An antibody against this site on the Dyadobacter type II toxin-antitoxin RelE/ParE family toxin had a mixed surface to satisfy. Acidic and basic side chains lay side by side among aromatic rings, spread over helices and loops. Covering such a surface shields the rings from water, but it also strips water from charged groups, which then need new partners.

Target sequence: MAAYRLKFTPEAILDISEASEYYESEKPGLGRRFKALVKGKLILIKESPLIYEVKYGDVRFAMVDFFPYSIHFTVNSPAHIIQVHAVLCQYRNPSKFWKGFDS

Starting antibody Fv: VH: QVQLVQSGAEVKKPGASVKVSCKASGYSITQGSINWVRQAPGQGLEWMGWIFPNPGTTNYAQKVQGRVTMTADTSTSTAYMDLRSLRSDDTAVYYCAREDFKIPILGMDVWGQGTTVTVSS VL: DIVMTQTPLSLSVTPGQPASISCKSSQSVVNPFGKNKLYWYLQKPGQPPQLLIYKASNRFSGVPDRFSGSGSGTDFTLKISRVEAEDVGIYYCMQALNGRYTFGQGTKVEIK

Co-folded model of the target and the binder:
């Protein structure tokens, strides 16, 4: 059974870093917890990438546990590559999100 | 429904220790943090610290640093606050209160019923 | 630690009239993202505290719209537009900057 390899766009890396910094500013250690849960979900994606629903085109996404973020990825099955494109807040308009919880 | 239920009242002598429990139901305690807040008779609220139950990271108020240990058992969904070297001014009602990771609010939105600890000689 | 000072410490209010509580911090409670890490709690007689206002001005779920919070930096205010009997209790502000929390002394609100 061939293992999938995870690859990340520069945008996805930045997404994780920015969200982690935001949560760390809310409470020390919260950003570290966010990254740990992203890592945990990525392990599950690597093990069974095709169980996640295709949302647009060939892009699938998986929800990060406890945080309102999703991991957006594509699967190249012949090459055994999972490309992580983005890690986004489920609200595309951050001001609407913050208005509902933090404004 | 989310709920925090605390252990019963305690009477202690100066120099002893006390361990108060806080059992969560209706959510996983790994979804947020547990704070401990106390209130001496007729006095205001005093924050003692918080714990992230996973991985067990703590942050304690300066006034109780060195005398307090906060722990959590995620398998029983229970947080604990252990206060040592008790003094008469540790007499208070001790509350646990959660903060949830999912919401950018991070206020203490659910509180336990409180545990009265009396320290008298 | 950041000291939180509430004024007044006690209020006696005729039902239906407004009430206003001031909370001042010894230093700014603004985080790196420009958010005021300031919270208001109500402790009704014989009950644990309950969250009213988060991040200076946001009402928590189920809190009536007669409660409003305002202010920034070091100066904050809680207003009750028309005090009702159920609003009796002690109001606390709390700062939450850098994960080290401090409460104000509390303001007791009574009906006269």
């Amino acid at each position: 059974m061939a293992a999938y390899r995870l690859k990340f766009t520069p945008e996805a890396i930045l997404d994780i870093s920015e969200a982690s910094e935001y949560y760390e500013s809310e409470k020390p250690g919260l950003g570290r917890r966010f990254k740990a849960l992203v890592k945990g979900k990525l392990i599950l994606i690597k093990e069974s990438p095709l169980i996640y629903e295709v949302k647009y085109g060939d892009v699938r996404f998986a929800m990060v546990d406890f945080f309102p973020y999703s991991i957006h990825f594509t699967v190249n099955s012949p090459a055994h590559i999972i490309q992580v494109h983005a890690v986004l807040c489920q609200y595309r308009n951050p001001s609407k999100f913050w208005k509902g919880f933090d404004s | 429904q989310v709920q925090l239920v605390q252990s019963g009242a305690e009477v202690k002598k100066p120099g002893a220790s006390v361990k108060v429990s806080c059992k969560a139901s209706g959510y996983s305690i790994t979804q947020g943090s547990i704070n401990w807040v106390r209130q001496a008779p007729g006095q205001g609220l005093e924050w003692m610290g918080w714990i992230f139950p996973n991985p067990g990271t703590t942050n304690y108020a300066q006034k109780v640093q060195g005398r307090v240990t906060m722990t959590a058992d995620t398998s029983t969904s229970t947080a604990y606050m252990d206060l040592r070297s008790l003094r008469s001014d540790d007499t208070a009602v001790y509350y646990c209160a959660r903060e949830d990771f999912k919401i950018p609010i991070l206020g203490m939105d659910v509180w336990g019923q409180g545990t009265t600890v009396t320290v008298s000689s | 630690d950041i000291v939180m000072t509430q004024t007044p410490l006690s209020l006696s209010v005729t039902p239906g009239q407004p009430a206003s509580i001031s909370c001042k911090s010894s230093q700014s409670v603004v985080n790196p993202f420009g958010k005021n890490k300031l919270y208001w709690y109500l402790q009704k007689p014989g009950q644990p505290p309950q969250l009213l206002i988060y991040k200076a001005s946001n009402r928590f779920s189920g809190v009536p719209d007669r409660f409003s919070g305002s202010g920034s930096g070091t100066d904050f205010t809680l207003k009750i537009s028309r005090v009702e009997a159920e609003d009796v209790g002690i109001y606390y502000c709390m700062q939450a900057l850098n994960g080290r929390y401090t409460f104000g002394q509390g303001t007791k609100v009574e009906i006269k």

Nothing was measured in the laboratory: all structures and effects on binding were computed. Residues are numbered sequentially along each chain shown.

For the variant combining heavy-chain I103T and light-chain K35I, binding was expected to be far stronger than the starting design's. In CDR-L1, the lysine had rested against target D102, whereas isoleucine lay against target W98 and K99. In CDR-H3, I103 had contacted target F101, while the smaller, more polar threonine only grazed target F97. Heavy-chain N54 also gained hydrogen bonding to target R33, although some contacts elsewhere were lost. A nonpolar neighbour plausibly suited the tryptophan, but this variant could not divide the credit. Both changes were carried forward in the running best.

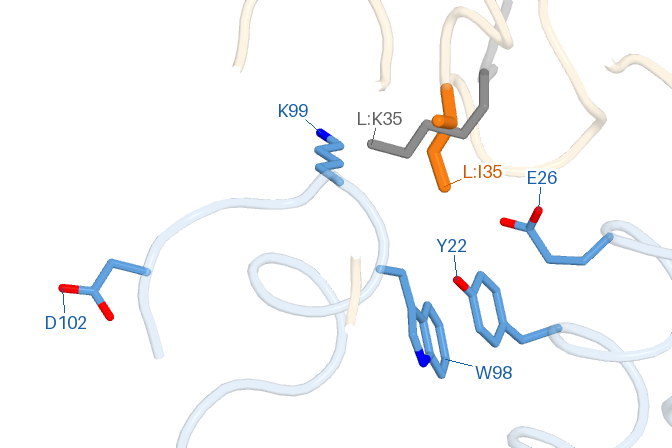
Light-chain K35I is shown with the old side chain in gray, the new one in orange and target Y22, E26, W98, K99 and D102 in blue. In every panel, a dashed line is a polar contact in that particular model; only those that persist from model to model count as bonds in the text.

Heavy-chain N59F with light-chain P32S strengthened predicted binding. The CDR-H2 asparagine had made no lasting contact, and phenylalanine reached target P28, whose ring is a good partner for an aromatic face. In CDR-L1, serine brushed target S25 just as proline had. The new ring contact was the likelier explanation, though neither change was tried alone. Both joined the running best.

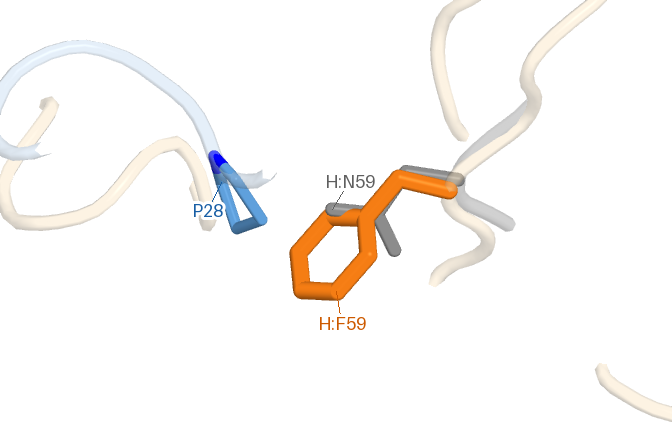
Heavy-chain N59F is shown beside target P28.

When heavy-chain T103I was introduced, the computed verdict was a large impairment. The restored isoleucine settled among target Y22, Y23, Y69 and F97, where threonine had only skimmed F97. Meanwhile heavy-chain L106 lost target Y22 and E26, and heavy-chain F59 lost target P28. Filling the aromatic cluster apparently pulled more useful contacts out of place. This reversal showed that threonine mattered in its own right, and it stayed.

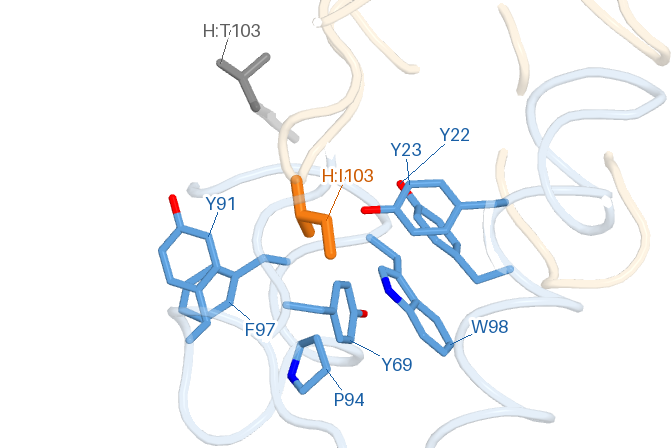
Heavy-chain T103I is shown among target Y22, Y23, Y69, Y91, P94, F97 and W98.

The heavy-chain E99D variant was predicted to roughly preserve affinity. The shorter acid kept the salt bridge from CDR-H3 to target K27, and heavy-chain S33 gained a hydrogen bond to the same lysine. Either length seemed able to deliver the charge. With no clear gain, the running best kept glutamate.

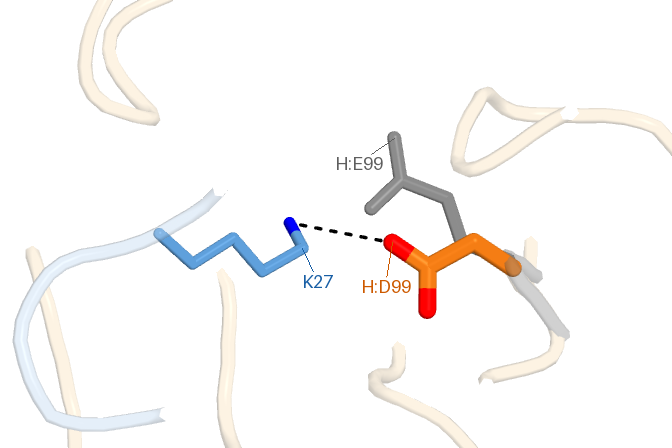
Heavy-chain E99D is shown beside target K27.

In the presence of heavy-chain T30E, modelled binding appeared enhanced. This CDR-H1 position had met target R33 through a backbone hydrogen bond. Glutamate formed a salt bridge with it instead and still leaned on target F66, while heavy-chain K102 added contact with target F67. Giving the arginine an opposite charge probably explained the gain, and E30 entered the running best.

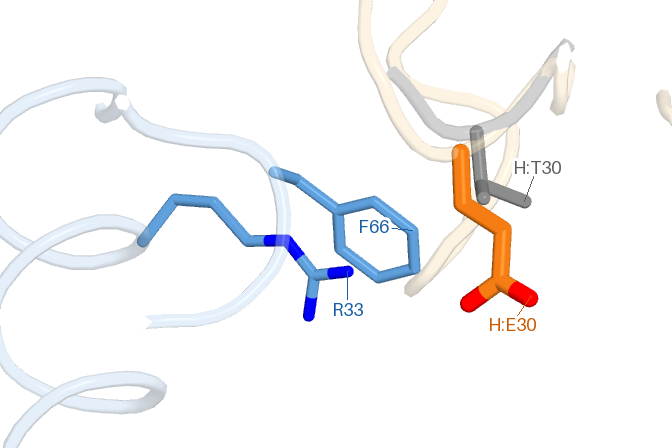
Heavy-chain T30E is shown with target R33 and F66.

For the variant carrying heavy-chain Q31Y and L106H, binding was expected to be far weaker than the running best's. Tyrosine met target F66 as glutamine had. In CDR-H3, histidine retained leucine's contacts with target Y22 and E26, reached Y23 and hydrogen-bonded to E26. However, the bridge from heavy-chain E30 to target R33 disappeared, as did the backbone bond from light-chain G99 to target E26. Accommodating the rings may have shifted the interface, and neither was kept.

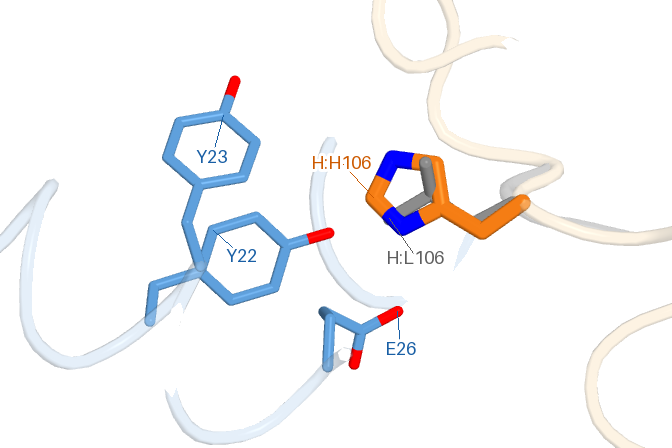
Heavy-chain L106H is shown with target Y22, Y23 and E26.

Heavy-chain E30Y weakened predicted binding. Tyrosine maintained contact with target F66, but only a backbone hydrogen bond to target R33 replaced the salt bridge. An added hydrogen bond from heavy-chain N54 to that arginine evidently did not compensate. The result suggested that charge mattered more than surface area here, and glutamate remained.

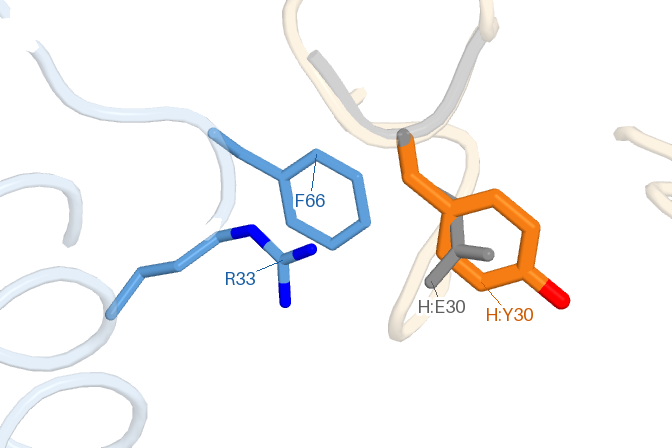
Heavy-chain E30Y is shown with target R33 and F66.

With heavy-chain K102F and light-chain Y54Q introduced, the prediction was a severe impairment. The CDR-H3 lysine had lain along target F66 and F67, and phenylalanine moved to F67 and P68. The light-chain framework tyrosine had lightly touched target G100 and F101, whereas glutamine found no regular partner. Heavy-chain L106 also lost target Y22. A displaced CDR-H3 was one possible cause, but either change could have been responsible, and both were dropped.

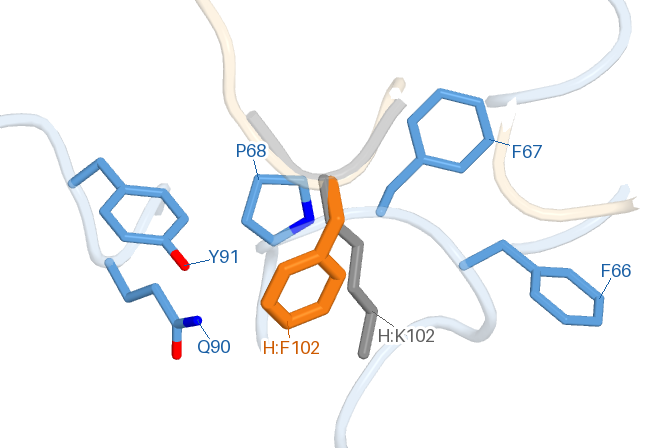
Heavy-chain K102F is shown with target F66, F67, P68, Q90 and Y91.

The heavy-chain S33W variant was modelled as strongly affinity-lowering. The small CDR-H1 serine had scarcely reached target K27, while tryptophan pressed against K27 and L30. Heavy-chain K102 then lost target F66 and F67, and light-chain G99 lost its backbone bond to target E26. There seemed to be too little room for an indole without moving the surrounding loops, so serine stayed.

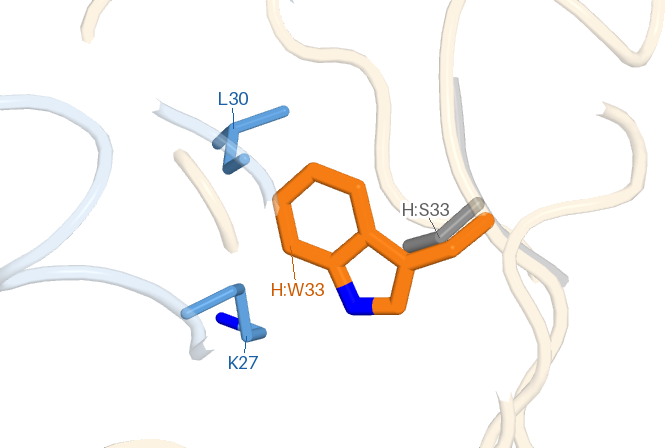
Heavy-chain S33W is shown beside target K27 and L30.

In the presence of heavy-chain P104L and L106N, predicted binding appeared greatly diminished. Proline had contacted target F97 and G100, and its replacement spread across target Y23, Y91, F97 and W98. Asparagine stayed against target E26 but exchanged nonpolar contact with target Y22 for a hydrogen bond, while light-chain K55 lost its own bond to that tyrosine. Loss of proline's rigidity, the cost of burying an amide, or both may have outweighed the added contact. The pair was not retained.

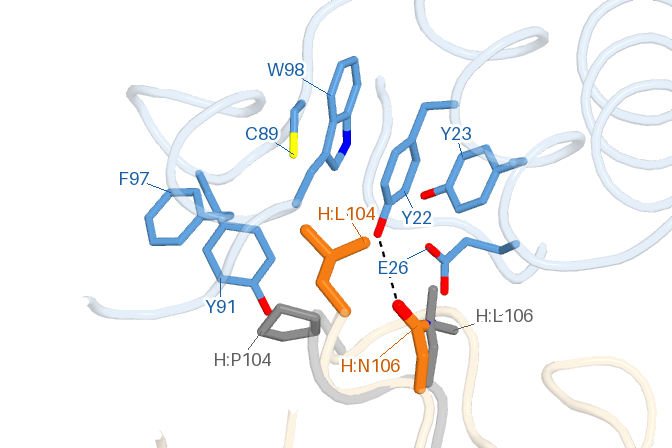
Heavy-chain P104L and L106N are shown with target Y22, Y23, E26, Y91, F97 and W98.

For the light-chain N31R variant, expected binding was much weaker than the running best's. The CDR-L1 asparagine had just brushed target S25 and E26, and arginine brushed only S25. The clearer losses lay elsewhere: heavy-chain F59 left target P28, and the backbone bond between light-chain G99 and target E26 broke. A long, charged side chain may have disturbed how this stretch of target sat against the antibody. Asparagine was kept.

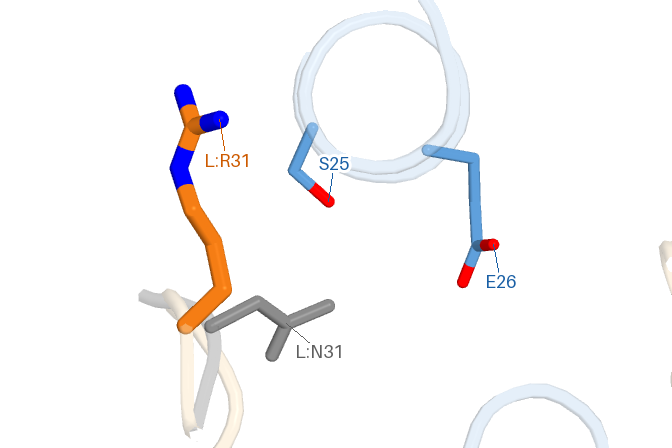
Light-chain N31R is shown beside target S25 and E26.

Heavy-chain L106I weakened computed binding. Leucine had fitted against target Y22 and E26, whereas isoleucine contacted target G100 instead. The hydrogen bond from light-chain K55 to target Y22 and the bridge from heavy-chain E30 to target R33 also went. Since the two side chains share size and nonpolar character, the position of the branch was the likely difference. The running best kept leucine.

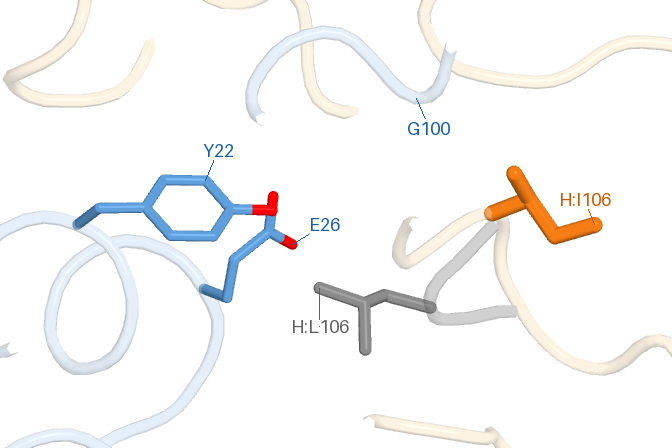
Heavy-chain L106I is shown with target Y22, E26 and G100.

When light-chain S61G was introduced, the predicted verdict was essentially no change. Neither residue at this CDR-L2 position engaged the target consistently, so removing the side chain presumably cost the interface little. The change was not carried forward.

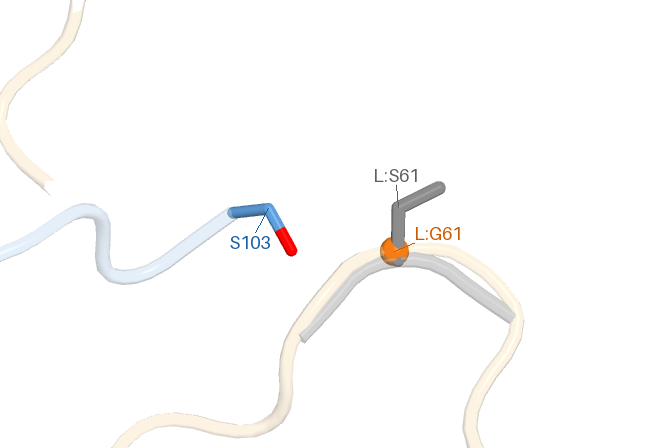
Light-chain S61G is shown with target S103.

The light-chain K55R variant was predicted to lower affinity. From CDR-L2, lysine had formed a salt bridge with target E26, hydrogen-bonded to target Y22 and the W98 backbone, and rested on target K99. Arginine kept those polar links and added one to the target F97 backbone, but lost the K99 contact. Light-chain N58 also lost its bond to that residue's backbone. The broader charged group perhaps fitted this junction less well, and lysine stayed.

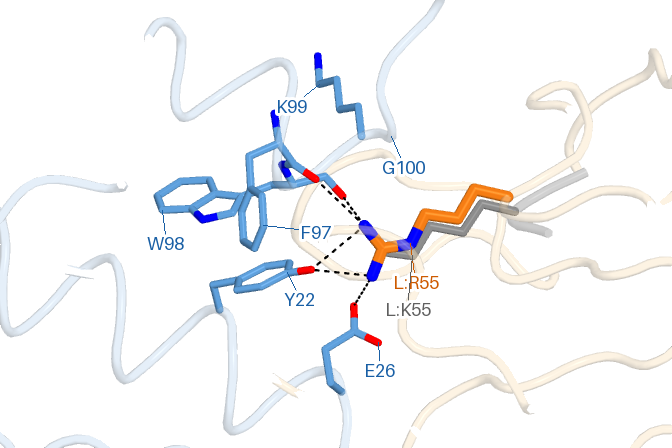
Light-chain K55R is shown among target Y22, E26, F97, W98, K99 and G100.

With heavy-chain W50D present, modelled binding appeared diminished. The CDR-H2 tryptophan had covered target K27 and P28. Aspartate traded that cover for a salt bridge to K27, and light-chain G99 lost its backbone bond to target E26. Because heavy-chain E99 already paired with the lysine, another acid probably offered less than a ring lying along its hydrocarbon stem. Tryptophan was retained.

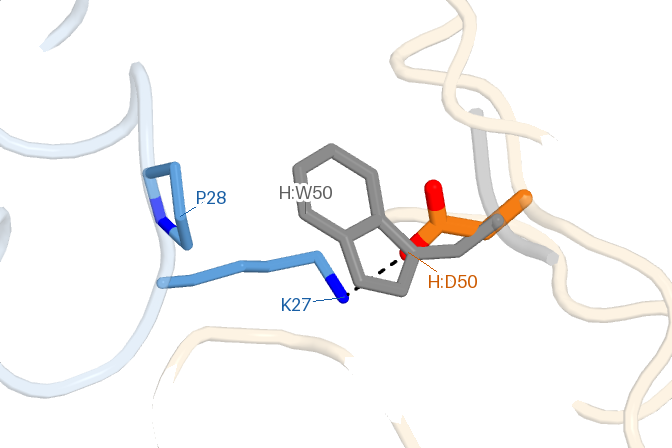
Heavy-chain W50D is shown beside target K27 and P28.

For the variant with heavy-chain F52A and L106V, binding was expected to fall far below the running best's. The CDR-H2 phenylalanine had spanned target K27, G29 and L30, and leucine had met target Y22 and E26. Neither smaller replacement held any lasting contact, and heavy-chain E30 lost its bridge to target R33. Uncovering both patches was the likely cause, though their shares were unknown. Neither change was kept.

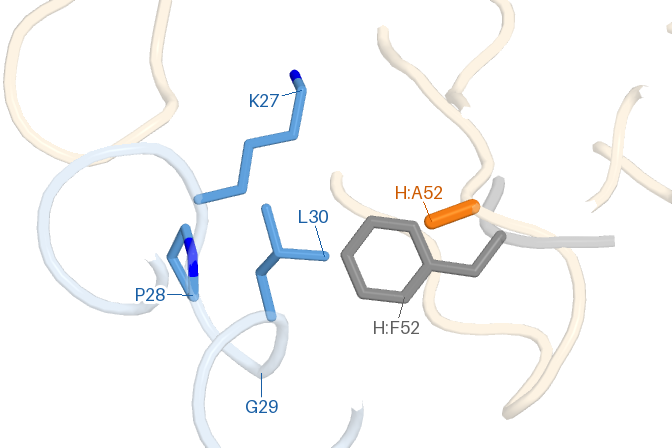
Heavy-chain F52A is shown with target K27, P28, G29 and L30.

Light-chain N58R and G99I together sharply weakened predicted binding. In CDR-L2, arginine preserved asparagine's contacts with the target K99 backbone and G100, and added a salt bridge to target D102. In CDR-L3, isoleucine touched target P28 but gave up glycine's backbone bond to target E26, while heavy-chain W50 lost its own contact with P28. Crowding at the glycine position seemed the better explanation, although it was not isolated. Both changes were discarded.

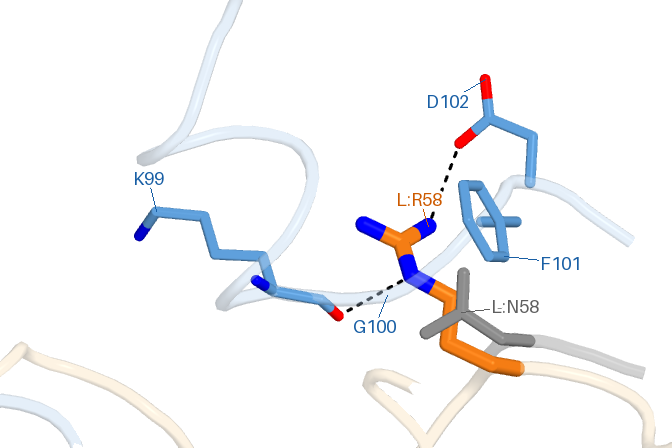
Light-chain N58R is shown with target K99, G100, F101 and D102.

When heavy-chain E30F and K102W were introduced, the computed outcome was a large impairment. Phenylalanine stayed against target F66 but, like threonine and tyrosine there, had a backbone bond to target R33 in place of the salt bridge. Tryptophan kept lysine's contacts with target F66 and F67 and extended to P68, while heavy-chain N54 no longer lay against target R33. Losing the acid probably contributed, and the contacts left tryptophan's role unclear. The running best stood.

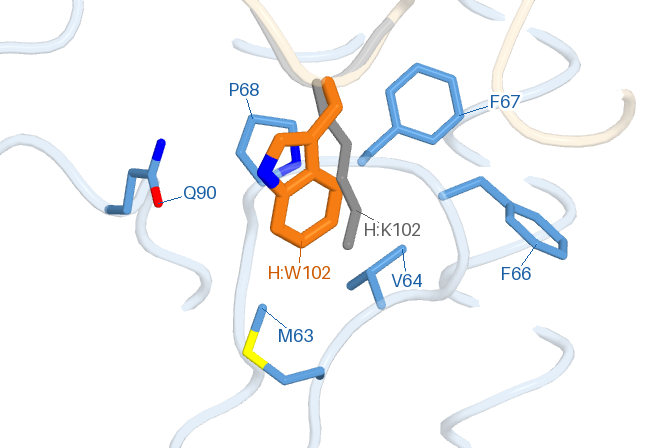
Heavy-chain K102W is shown among target M63, V64, F66, F67, P68 and Q90.

The best design overall carried heavy-chain T30E, N59F and I103T with light-chain P32S and K35I. It was predicted to bind far better than the start, and its interface was modelled with confidence.

Final sequence: VH: QVQLVQSGAEVKKPGASVKVSCKASGYSIEQGSINWVRQAPGQGLEWMGWIFPNPGTTFYAQKVQGRVTMTADTSTSTAYMDLRSLRSDDTAVYYCAREDFKTPILGMDVWGQGTTVTVSS VL: DIVMTQTPLSLSVTPGQPASISCKSSQSVVNSFGINKLYWYLQKPGQPPQLLIYKASNRFSGVPDRFSGSGSGTDFTLKISRVEAEDVGIYYCMQALNGRYTFGQGTKVEIK

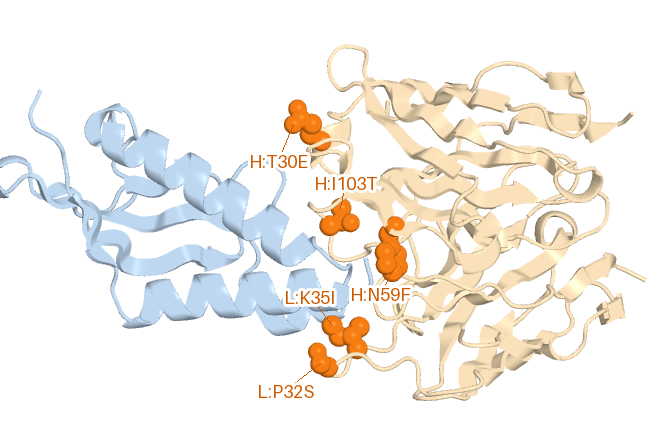
The whole final complex is shown with the target in pale blue, the binder in pale orange and the side chains that differ from the start as orange spheres.

The predictions favored a counter-charge for each of three target residues: glutamate at heavy-chain 30 for R33, either acid at heavy-chain 99 for K27, and light-chain K37 and K55 for E26, with lysine preferred over arginine at 55. Around those pairs they favored well-fitted nonpolar cover. Heavy-chain W50, F52 and F59 supplied rings over the target stretch from K27 to L30, and heavy-chain L106 suited target Y22 and E26. Light-chain F33 and I35 covered target W98. Of these, light-chain F33 and K37 were never varied, and light-chain I35 and heavy-chain F52 and F59 were judged only in paired changes.

The predictions also favored modest side chains at heavy-chain S33 and T103 and light-chain N31. Paired changes argued, less firmly, for keeping light-chain G99 and heavy-chain P104 and for avoiding aromatic replacements of heavy-chain K102. The recurring thing to avoid was local contact gained at the expense of the wider fit, especially the salt bridge to target R33, the backbone bond to target E26 and the contacts around target Y22.